Student: A phenylalanine on a target loop sits among several binder side chains at this site. The target is the archaeal 2-oxoglutarate oxidoreductase delta subunit, or possibly one domain of it: MSLNQQTQVSTRGKKSFEVLVIKDRCKECSLCIELCPPKILERDSSYNRFGYRPTRVTDNSKCVGCRICEYACPEFAIFVKEVKQ

The starting design is a 94-residue minibinder: PKSAIYYRKVMLENLSDEEREEFKNQAAALLDEALRKGSEEAADEFGREAIRLMRKFLSKSKEGRELIREIERMHKEYGGAYVMYRVFGRPPSP

This is the structural model for those sequences.
Amino acid sequence: MSLNQQTQVSTRGKKSFEVLVIKDRCKECSLCIELCPPKILERDSSYNRFGYRPTRVTDNSKCVGCRICEYACPEFAIFVKEVKQ
Amino acid sequence: PKSAIYYRKVMLENLSDEEREEFKNQAAALLDEALRKGSEEAADEFGREAIRLMRKFLSKSKEGRELIREIERMHKEYGGAYVMYRVFGRPPSP
């Protein structure tokens, strides 16, 4: 018994995005973590200057550019930027 | 009733990456000052300054102008503390 070797041609030319966190603005509300569809945000093990564990990005390559995290952050700590080329 | 996330999406989604950065830095500074002061008068000043900031960045689109009018009505009817809470997700004092 063999696996079916049918392959689909995937589209290319997808835009890329970078997620940046201003760690000292973050106050651990977790909204961005809970709402990120590809689940690429998590609680950092380190503390920022104010004693909070900020959000860190686990895998920027999986970001889909929805900006939900940027809109959800009440501290304005998260930026989603389109990567040129 | 619309959520704070909705209002922030409408504020930001039509700005460039550079404009979003500038808007957010200025908005964060306004919020920090209002929260530091903690009074109803500071919350009302925040509301006026936030509307001025939105006019600076959002007045060129129909969607942006409609948002500004909505927040102006909210501020007039309910005050700056309500705007801080409903639009920016921040209570004006503990």
């Amino acid at each position: 018994m063999s696996l079916n070797q049918q392959t689909q041609v995937s589209t290319r030319g997808k835009k890329s995005f970078e997620v940046l966190v201003i760690k000292d603005r973050c106050k651990e509300c977790s909204l961005c973590i809970e709402l990120c569809p590809p689940k690429i945000l998590e609680r950092d093990s380190s503390y920022n200057r104010f004693g909070y564990r900020p959000t860190r990005v686990t895998d920027n390559s999986k970001c889909v550019g929805c900006r939900i995290c940027e809109y959800a952050c009440p501290e304005f700590a998260i930026f989603v930027k389109e990567v040129k080329q | 009733p619309k959520s704070a996330i909705y209002y922030r999406k409408v504020m930001l989604e039509n700005l460039s990456d550079e404009e979003r950065e500038e808007f957010k830095n200025q908005a964060a500074a306004l919020l920090d000052e209002a929260l530091r002061k903690g009074s109803e008068e500071a919350a009302d000043e925040f509301g006026r300054e936030a509307i001025r900031l939105m006019r600076k960045f959002l007045s060129k689109s129909k969607e942006g102008r409609e948002l500004i009018r909505e927040i102006e009505r909210m501020h007039k009817e309910y005050g700056g503390a309500y705007v801080m809470y409903r639009v920016f997700g921040r209570p004006p004092s503990p």

How are its mutations judged?

Tutor: Each round is compared with the incumbent, the best design so far. All structures and binding effects here are computed, not measured.

Student: Round 1 makes D32E in binder helix 2 and Y78R in helix 4. Neither original residue keeps contact with the target.

Tutor: The pair is expected to enhance affinity and is carried forward. Neither new residue holds a target contact either, so the contacts don't explain the gain, and neither mutation can be credited alone.

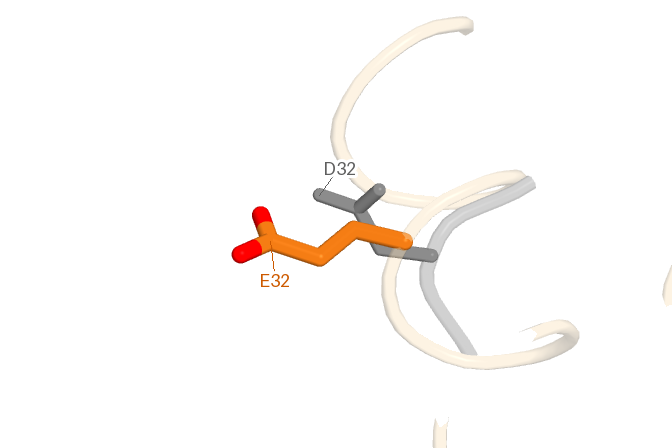
D32E, with no target residue near enough to draw; close-ups show old side chains in gray, new ones in orange and target residues in blue. Throughout, dashed lines are the polar contacts of just the one model drawn; the text follows the consensus of the predictions, so the two can differ.

Student: Round 2 makes E21N and K24Y in helix 2. Glu21 forms a salt bridge with target Lys81 and rests on Phe79. Lys24 pairs with target Glu70, lies against Phe76 and Phe79, and hydrogen-bonds to the Ile78 backbone.

Tutor: Together they are expected to reduce affinity greatly. No reliable binding arrangement emerges, plausibly because both neutral replacements give up salt bridges.

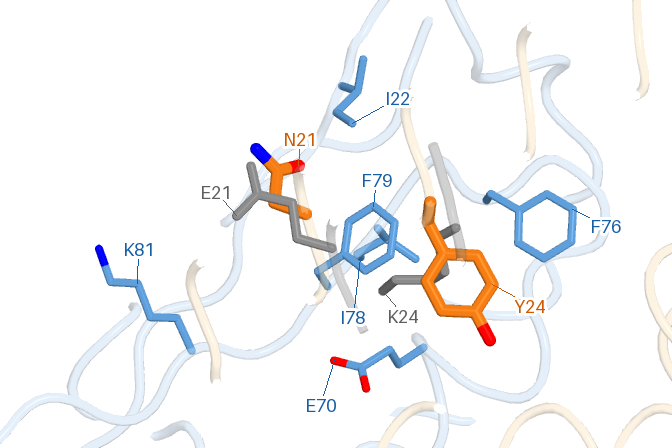
K24Y and E21N, with target Glu70, Phe76, Ile78, Phe79 and Lys81.

Student: Round 3 combines R20A and R78K. Arg20, in helix 2, pairs with target Glu70 and leans on the like-charged Arg67. Binder Arg78 has no lasting target contact.

Tutor: A large reduction in affinity is expected. Neither replacement engages the target. Losing the salt bridge probably outweighs any relief from repulsion, though R78K may contribute.

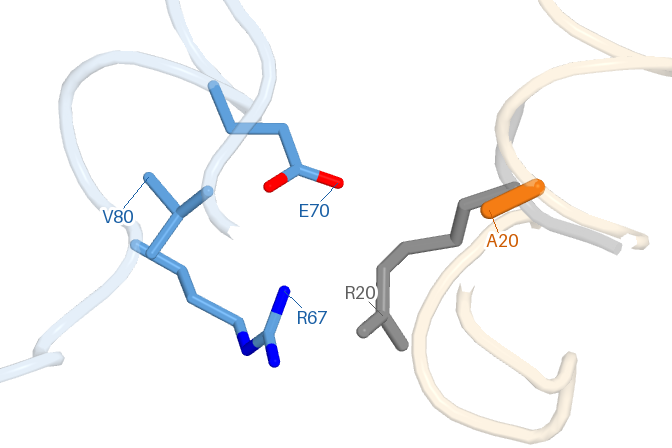
R20A, with target Arg67, Glu70 and Val80.

Student: What about D17K and N25D, in helix 2, for round 4? Asp17 pairs with target Arg67, touches Lys81 and hydrogen-bonds to the Glu82 backbone. Binder Asn25 hydrogen-bonds to target Arg25.

Tutor: They are expected to reduce affinity sharply, and the binder's placement becomes uncertain. Lysine may be repelled by target Arg67, but this round cannot separate the mutations.

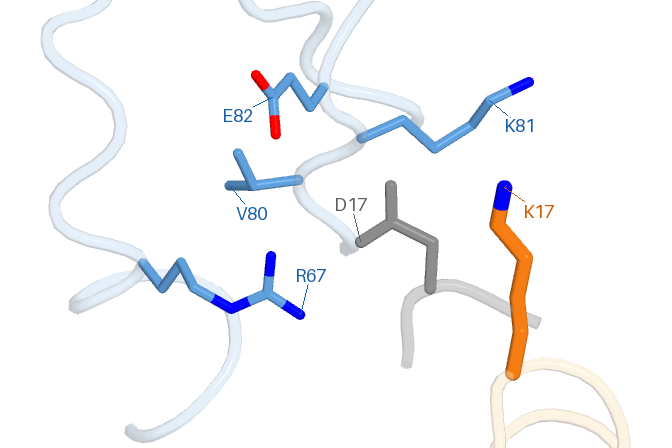
D17K, with target Arg67, Lys81 and Glu82.

Student: Round 5 tries R8L and K24F. Arg8, in helix 1, hydrogen-bonds to the target backbone at Tyr71 and Ala72 and touches Phe76. Binder Lys24 links target Glu70 and Ile78.

Tutor: Expected affinity falls steeply, with no dependable model of the complex. Hydrophobic side chains might seem suited to this aromatic patch, but they cannot supply those polar bonds, which is the likely problem.

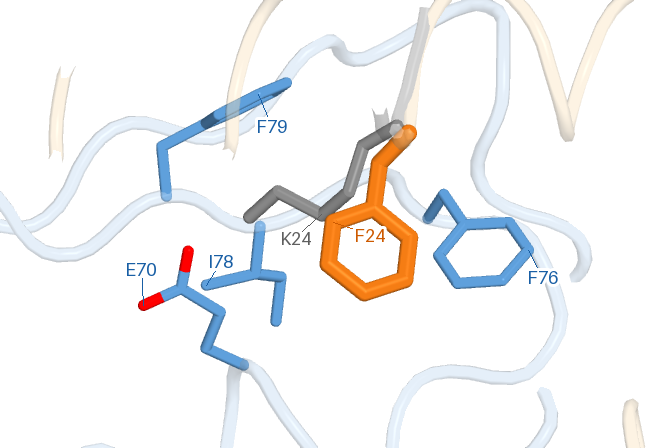
K24F laid onto the earlier design's pose, with target Glu70, Phe76, Ile78 and Phe79.

Student: Round 6 is K9W alone, in helix 1, where Lys9 lies against target Tyr71.

Tutor: That is expected to reduce affinity. Tryptophan meets the same tyrosine and finds no new partner, so its bulk apparently buys nothing. The contacts don't show why it does worse.

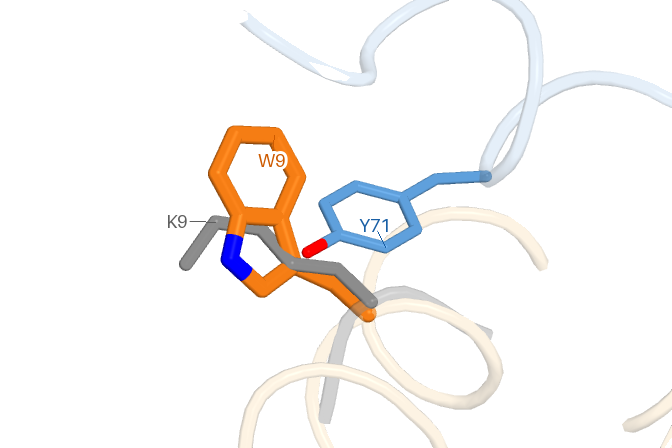
K9W, with target Tyr71.

Student: Round 7 pairs K24R with L31E in helix 2. Both original residues touch target Phe76, and the lysine also bonds to target Glu70 and Ile78.

Tutor: This is expected to reduce affinity greatly, and the binder cannot be placed reliably. Arginine keeps the charge but may fit poorly, while glutamate brings a charge beside a hydrophobic ring. Either could be responsible.

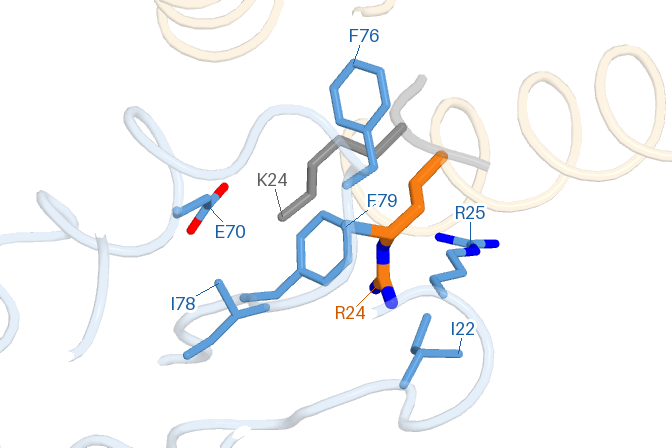
K24R, with target Glu70, Phe76, Ile78 and Phe79.

Student: Round 8, E21D, shortens the binder acid that meets target Phe79 and Lys81.

Tutor: It is expected to enhance affinity and joins the incumbent. Aspartate keeps both the ring contact and the salt bridge. Perhaps the shorter side chain gives up less freedom in making them.

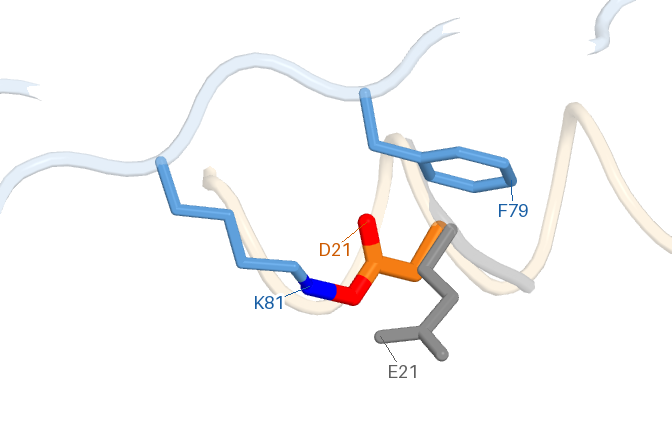
E21D, with target Phe79 and Lys81.

Student: Round 9 makes D21N and A27G. Asp21 pairs with target Lys81, and Ala27, also in helix 2, touches target Phe76.

Tutor: Affinity is expected to drop sharply, and no trustworthy complex results. Asparagine removes the charge, while glycine removes a packing methyl group and may loosen the helix. Their shares are unknown.

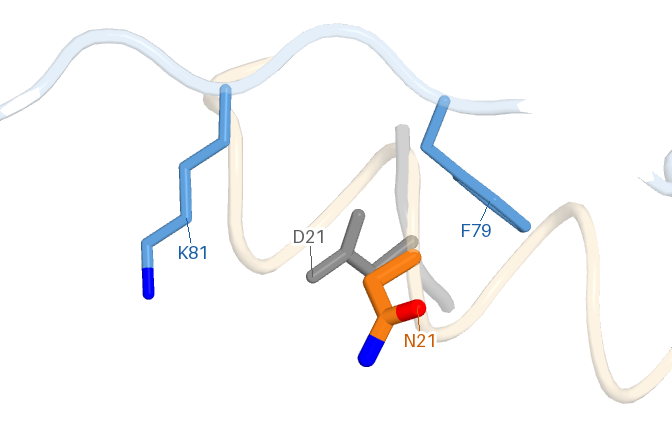
D21N, with target Phe79 and Lys81.

Student: Round 10 brings D17E and A50F. Asp17 bonds to target Arg67 and the Glu82 backbone. Ala50, in binder helix 3, has no regular target partner.

Tutor: These are expected to enhance affinity, and both are kept. Glu17 preserves those bonds and also rests against target Lys81. Binder Arg8 gains target Pro74, and binder Leu12 gains target Glu70 and Phe76, while binder Ile5 loses target Ala72. Glutamate's reach may help, but binder Phe50 could act indirectly, despite having no lasting target contact.

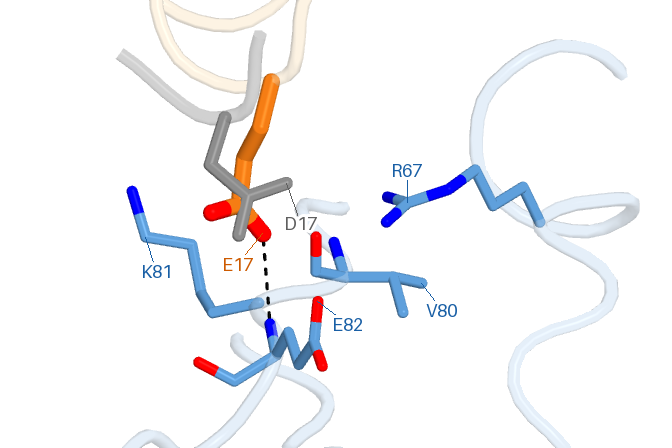
D17E, with target Arg67, Lys81 and Glu82.

Student: Round 11 tries A28Y and R90M. Ala28, in helix 2, touches target Arg25. Arg90, in a binder loop, pairs with target Glu75 near the like-charged Lys27.

Tutor: The combination is expected to reduce affinity greatly. Tyrosine lies against target Arg25 and Glu75, and methionine against Pro74, while some packing on target Phe76, Lys81 and Arg67 disappears. The missing Glu75 salt bridge is a plausible cause.

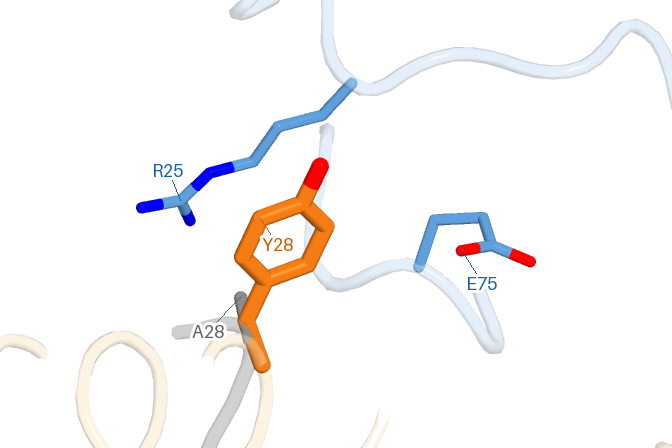
A28Y, with target Arg25 and Glu75.

Student: In round 12, K24H and R90L replace the binder's salt-bridge partners for target Glu70 and Glu75.

Tutor: A large loss of affinity is expected, with the binding geometry unresolved. Histidine is short and mostly neutral, and leucine is uncharged, so both acids probably lose a positive partner.

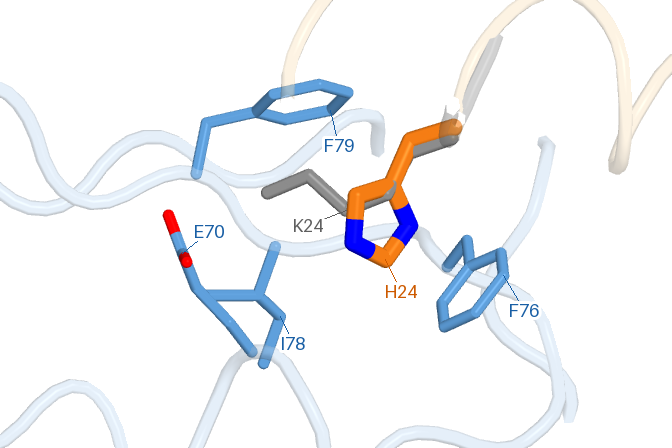
K24H laid onto the earlier design's pose, with target Glu70, Phe76, Ile78 and Phe79.

Student: Round 13 takes A28Y alone, at the alanine touching target Arg25.

Tutor: It is expected to leave affinity about unchanged, so the incumbent stays. Tyrosine again meets target Arg25 and Glu75, while binder Glu17 loses its bridge to target Arg67. This suggests that round 11 suffered mainly from R90M, or from the combination.

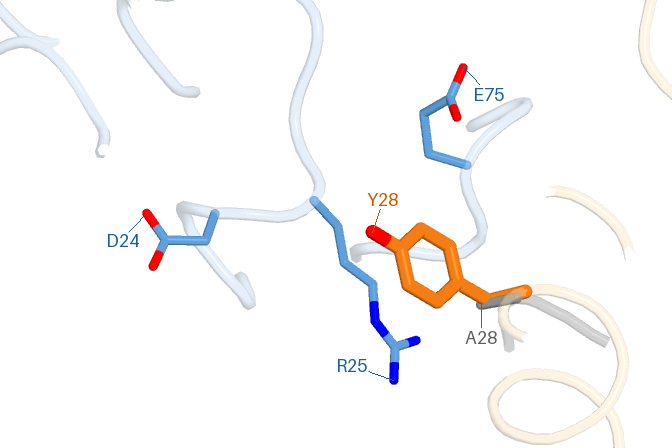
A28Y, with target Asp24, Arg25 and Glu75.

Student: Round 14 is D21E, restoring glutamate. Asp21 contacts target Phe79 and Lys81 and sits near the like-charged Glu70.

Tutor: The reversal is expected to reduce affinity greatly. Glutamate keeps both partners, but binder Arg8, Leu12 and Asn25 lose packing on target Tyr71, Phe76 and Phe79, respectively. Binder Ile5 and Glu13 gain contacts with target Ala72 and Tyr71, apparently without compensating. The longer acid may shift how the binder sits.

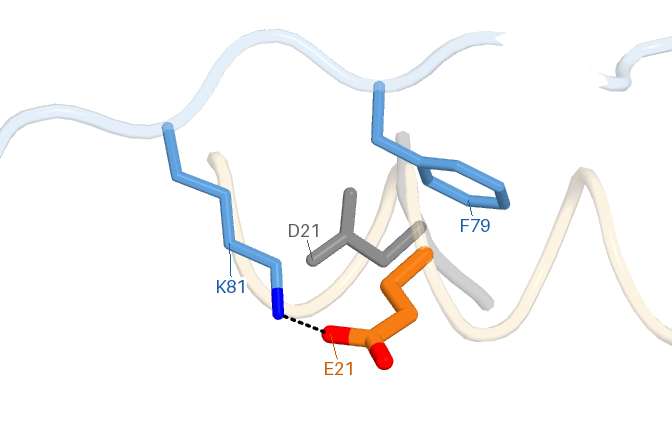
D21E, with target Phe79 and Lys81.

Student: Round 15 makes E17K. Glu17 pairs with target Arg67, touches Lys81 and bonds to the Glu82 backbone.

Tutor: Reduced affinity is expected. Lysine only grazes target Arg67 and Glu82, and the salt bridge and hydrogen bond are gone. Consistent with round 4, this positive patch seems to prefer an acid.

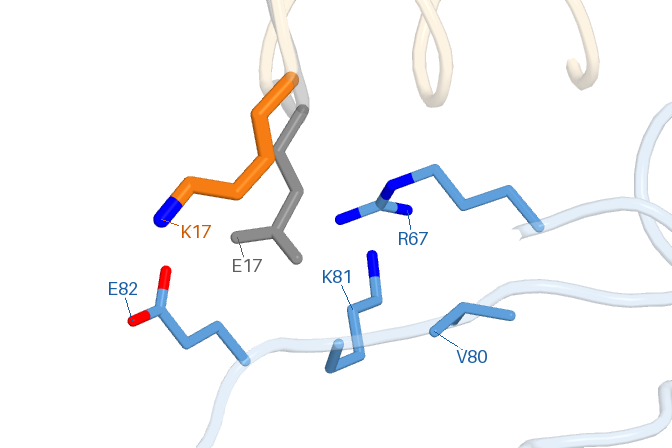
E17K, with target Arg67, Lys81 and Glu82.

Student: Round 16 combines L12M and N25K. Leu12, in helix 1, nestles against target Glu70, Tyr71 and Phe76. Binder Asn25 bonds to target Arg25 and touches Phe79.

Tutor: They are expected to reduce affinity sharply, leaving no convincing bound arrangement. Lysine may repel target Arg25, or flexible methionine may fill leucine's space less well.

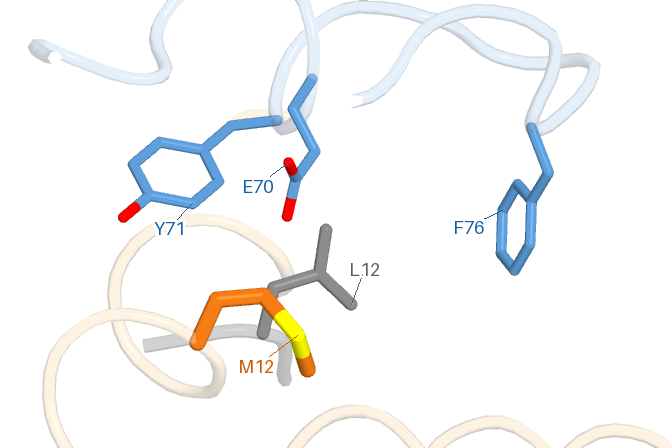
L12M, with target Glu70, Tyr71 and Phe76.

Student: Round 17 makes I5L and R8I in helix 1. Ile5 touches target Tyr71. Binder Arg8 bonds to the target backbone at Tyr71 and Ala72 and lies against Tyr71, Pro74 and Phe76.

Tutor: Expected affinity is far lower, and the docking is uncertain. Isoleucine cannot replace arginine's side-chain hydrogen bonds, a likely cause, although I5L is never tested alone.

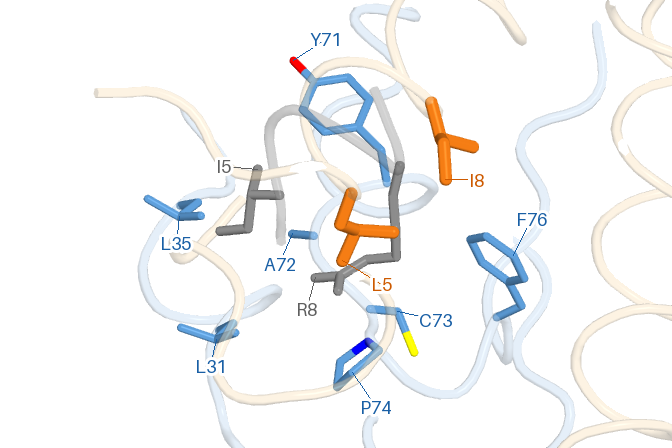
R8I and I5L laid onto the earlier design's pose, with target Tyr71, Ala72, Pro74 and Phe76.

Student: Round 18 is R52K in helix 3, where Arg52 has no persistent target contact.

Tutor: Affinity is expected to stay much the same, and the incumbent is retained. Lysine doesn't engage the target either, and keeping the charge probably disturbs little.

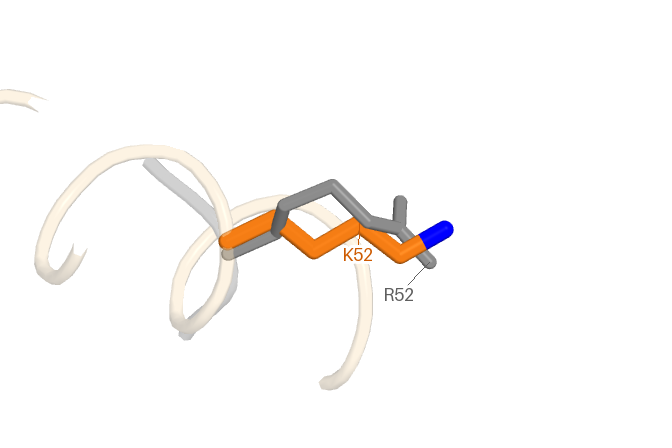
R52K, with no target residue near enough to draw.

Student: Round 19 makes R8Q and D21N. Arg8 bonds to the target backbone at Tyr71 and Ala72, and binder Asp21 pairs with target Lys81.

Tutor: The pair is expected to reduce affinity greatly, and no credible complex emerges. Both amides can hydrogen-bond, but they may lack the necessary charge or, for glutamine, reach.

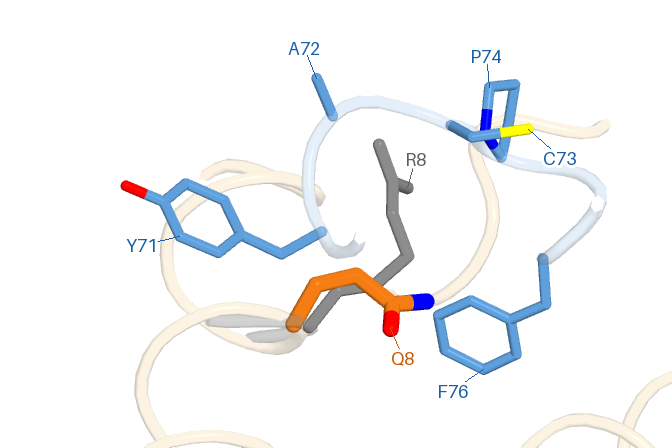
R8Q laid onto the earlier design's pose, with target Tyr71, Ala72, Pro74 and Phe76.

Student: Which design is best overall?

Tutor: The round 10 design, carrying D17E, E21D, D32E, A50F and Y78R, is expected to have far higher affinity than the start: PKSAIYYRKVMLENLSEEERDEFKNQAAALLEEALRKGSEEAADEFGREFIRLMRKFLSKSKEGRELIREIERMHKERGGAYVMYRVFGRPPSP

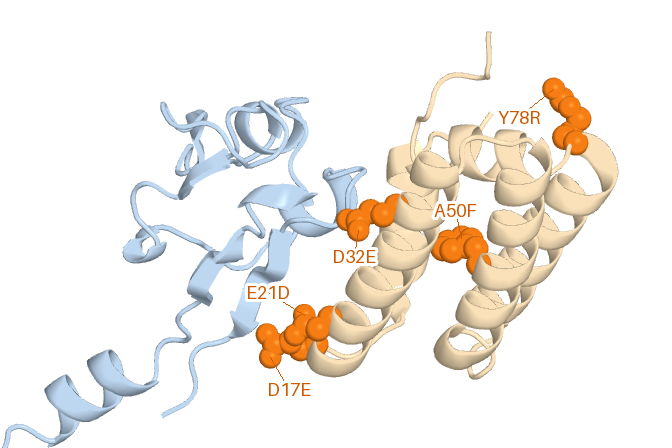
The final complex, with the target pale blue, the binder pale orange and side chains that differ from the start as orange spheres.

Student: What does this target want from a binder?

Tutor: The predictions favor close packing around its aromatic rings, flanked by matched charges. Binder Ile5, Lys9 and Leu12 cover target Tyr71, while binder Leu12, Phe23, Ala27 and Phe88 surround target Phe76. Binder Arg8 and Lys24 combine packing with hydrogen bonds to the target backbone. Every variant replacing either has much lower predicted affinity, although each carries a second mutation.

They also favor positive side chains at binder positions 20 and 24 for target Glu70, and at 90 for target Glu75. Acids suit binder positions 17 and 21, facing target Arg67 and Lys81, with the shorter aspartate preferred at 21. They argue against neutralizing or reversing these charges and against tryptophan at binder position 9, and they show no benefit from tyrosine at 28.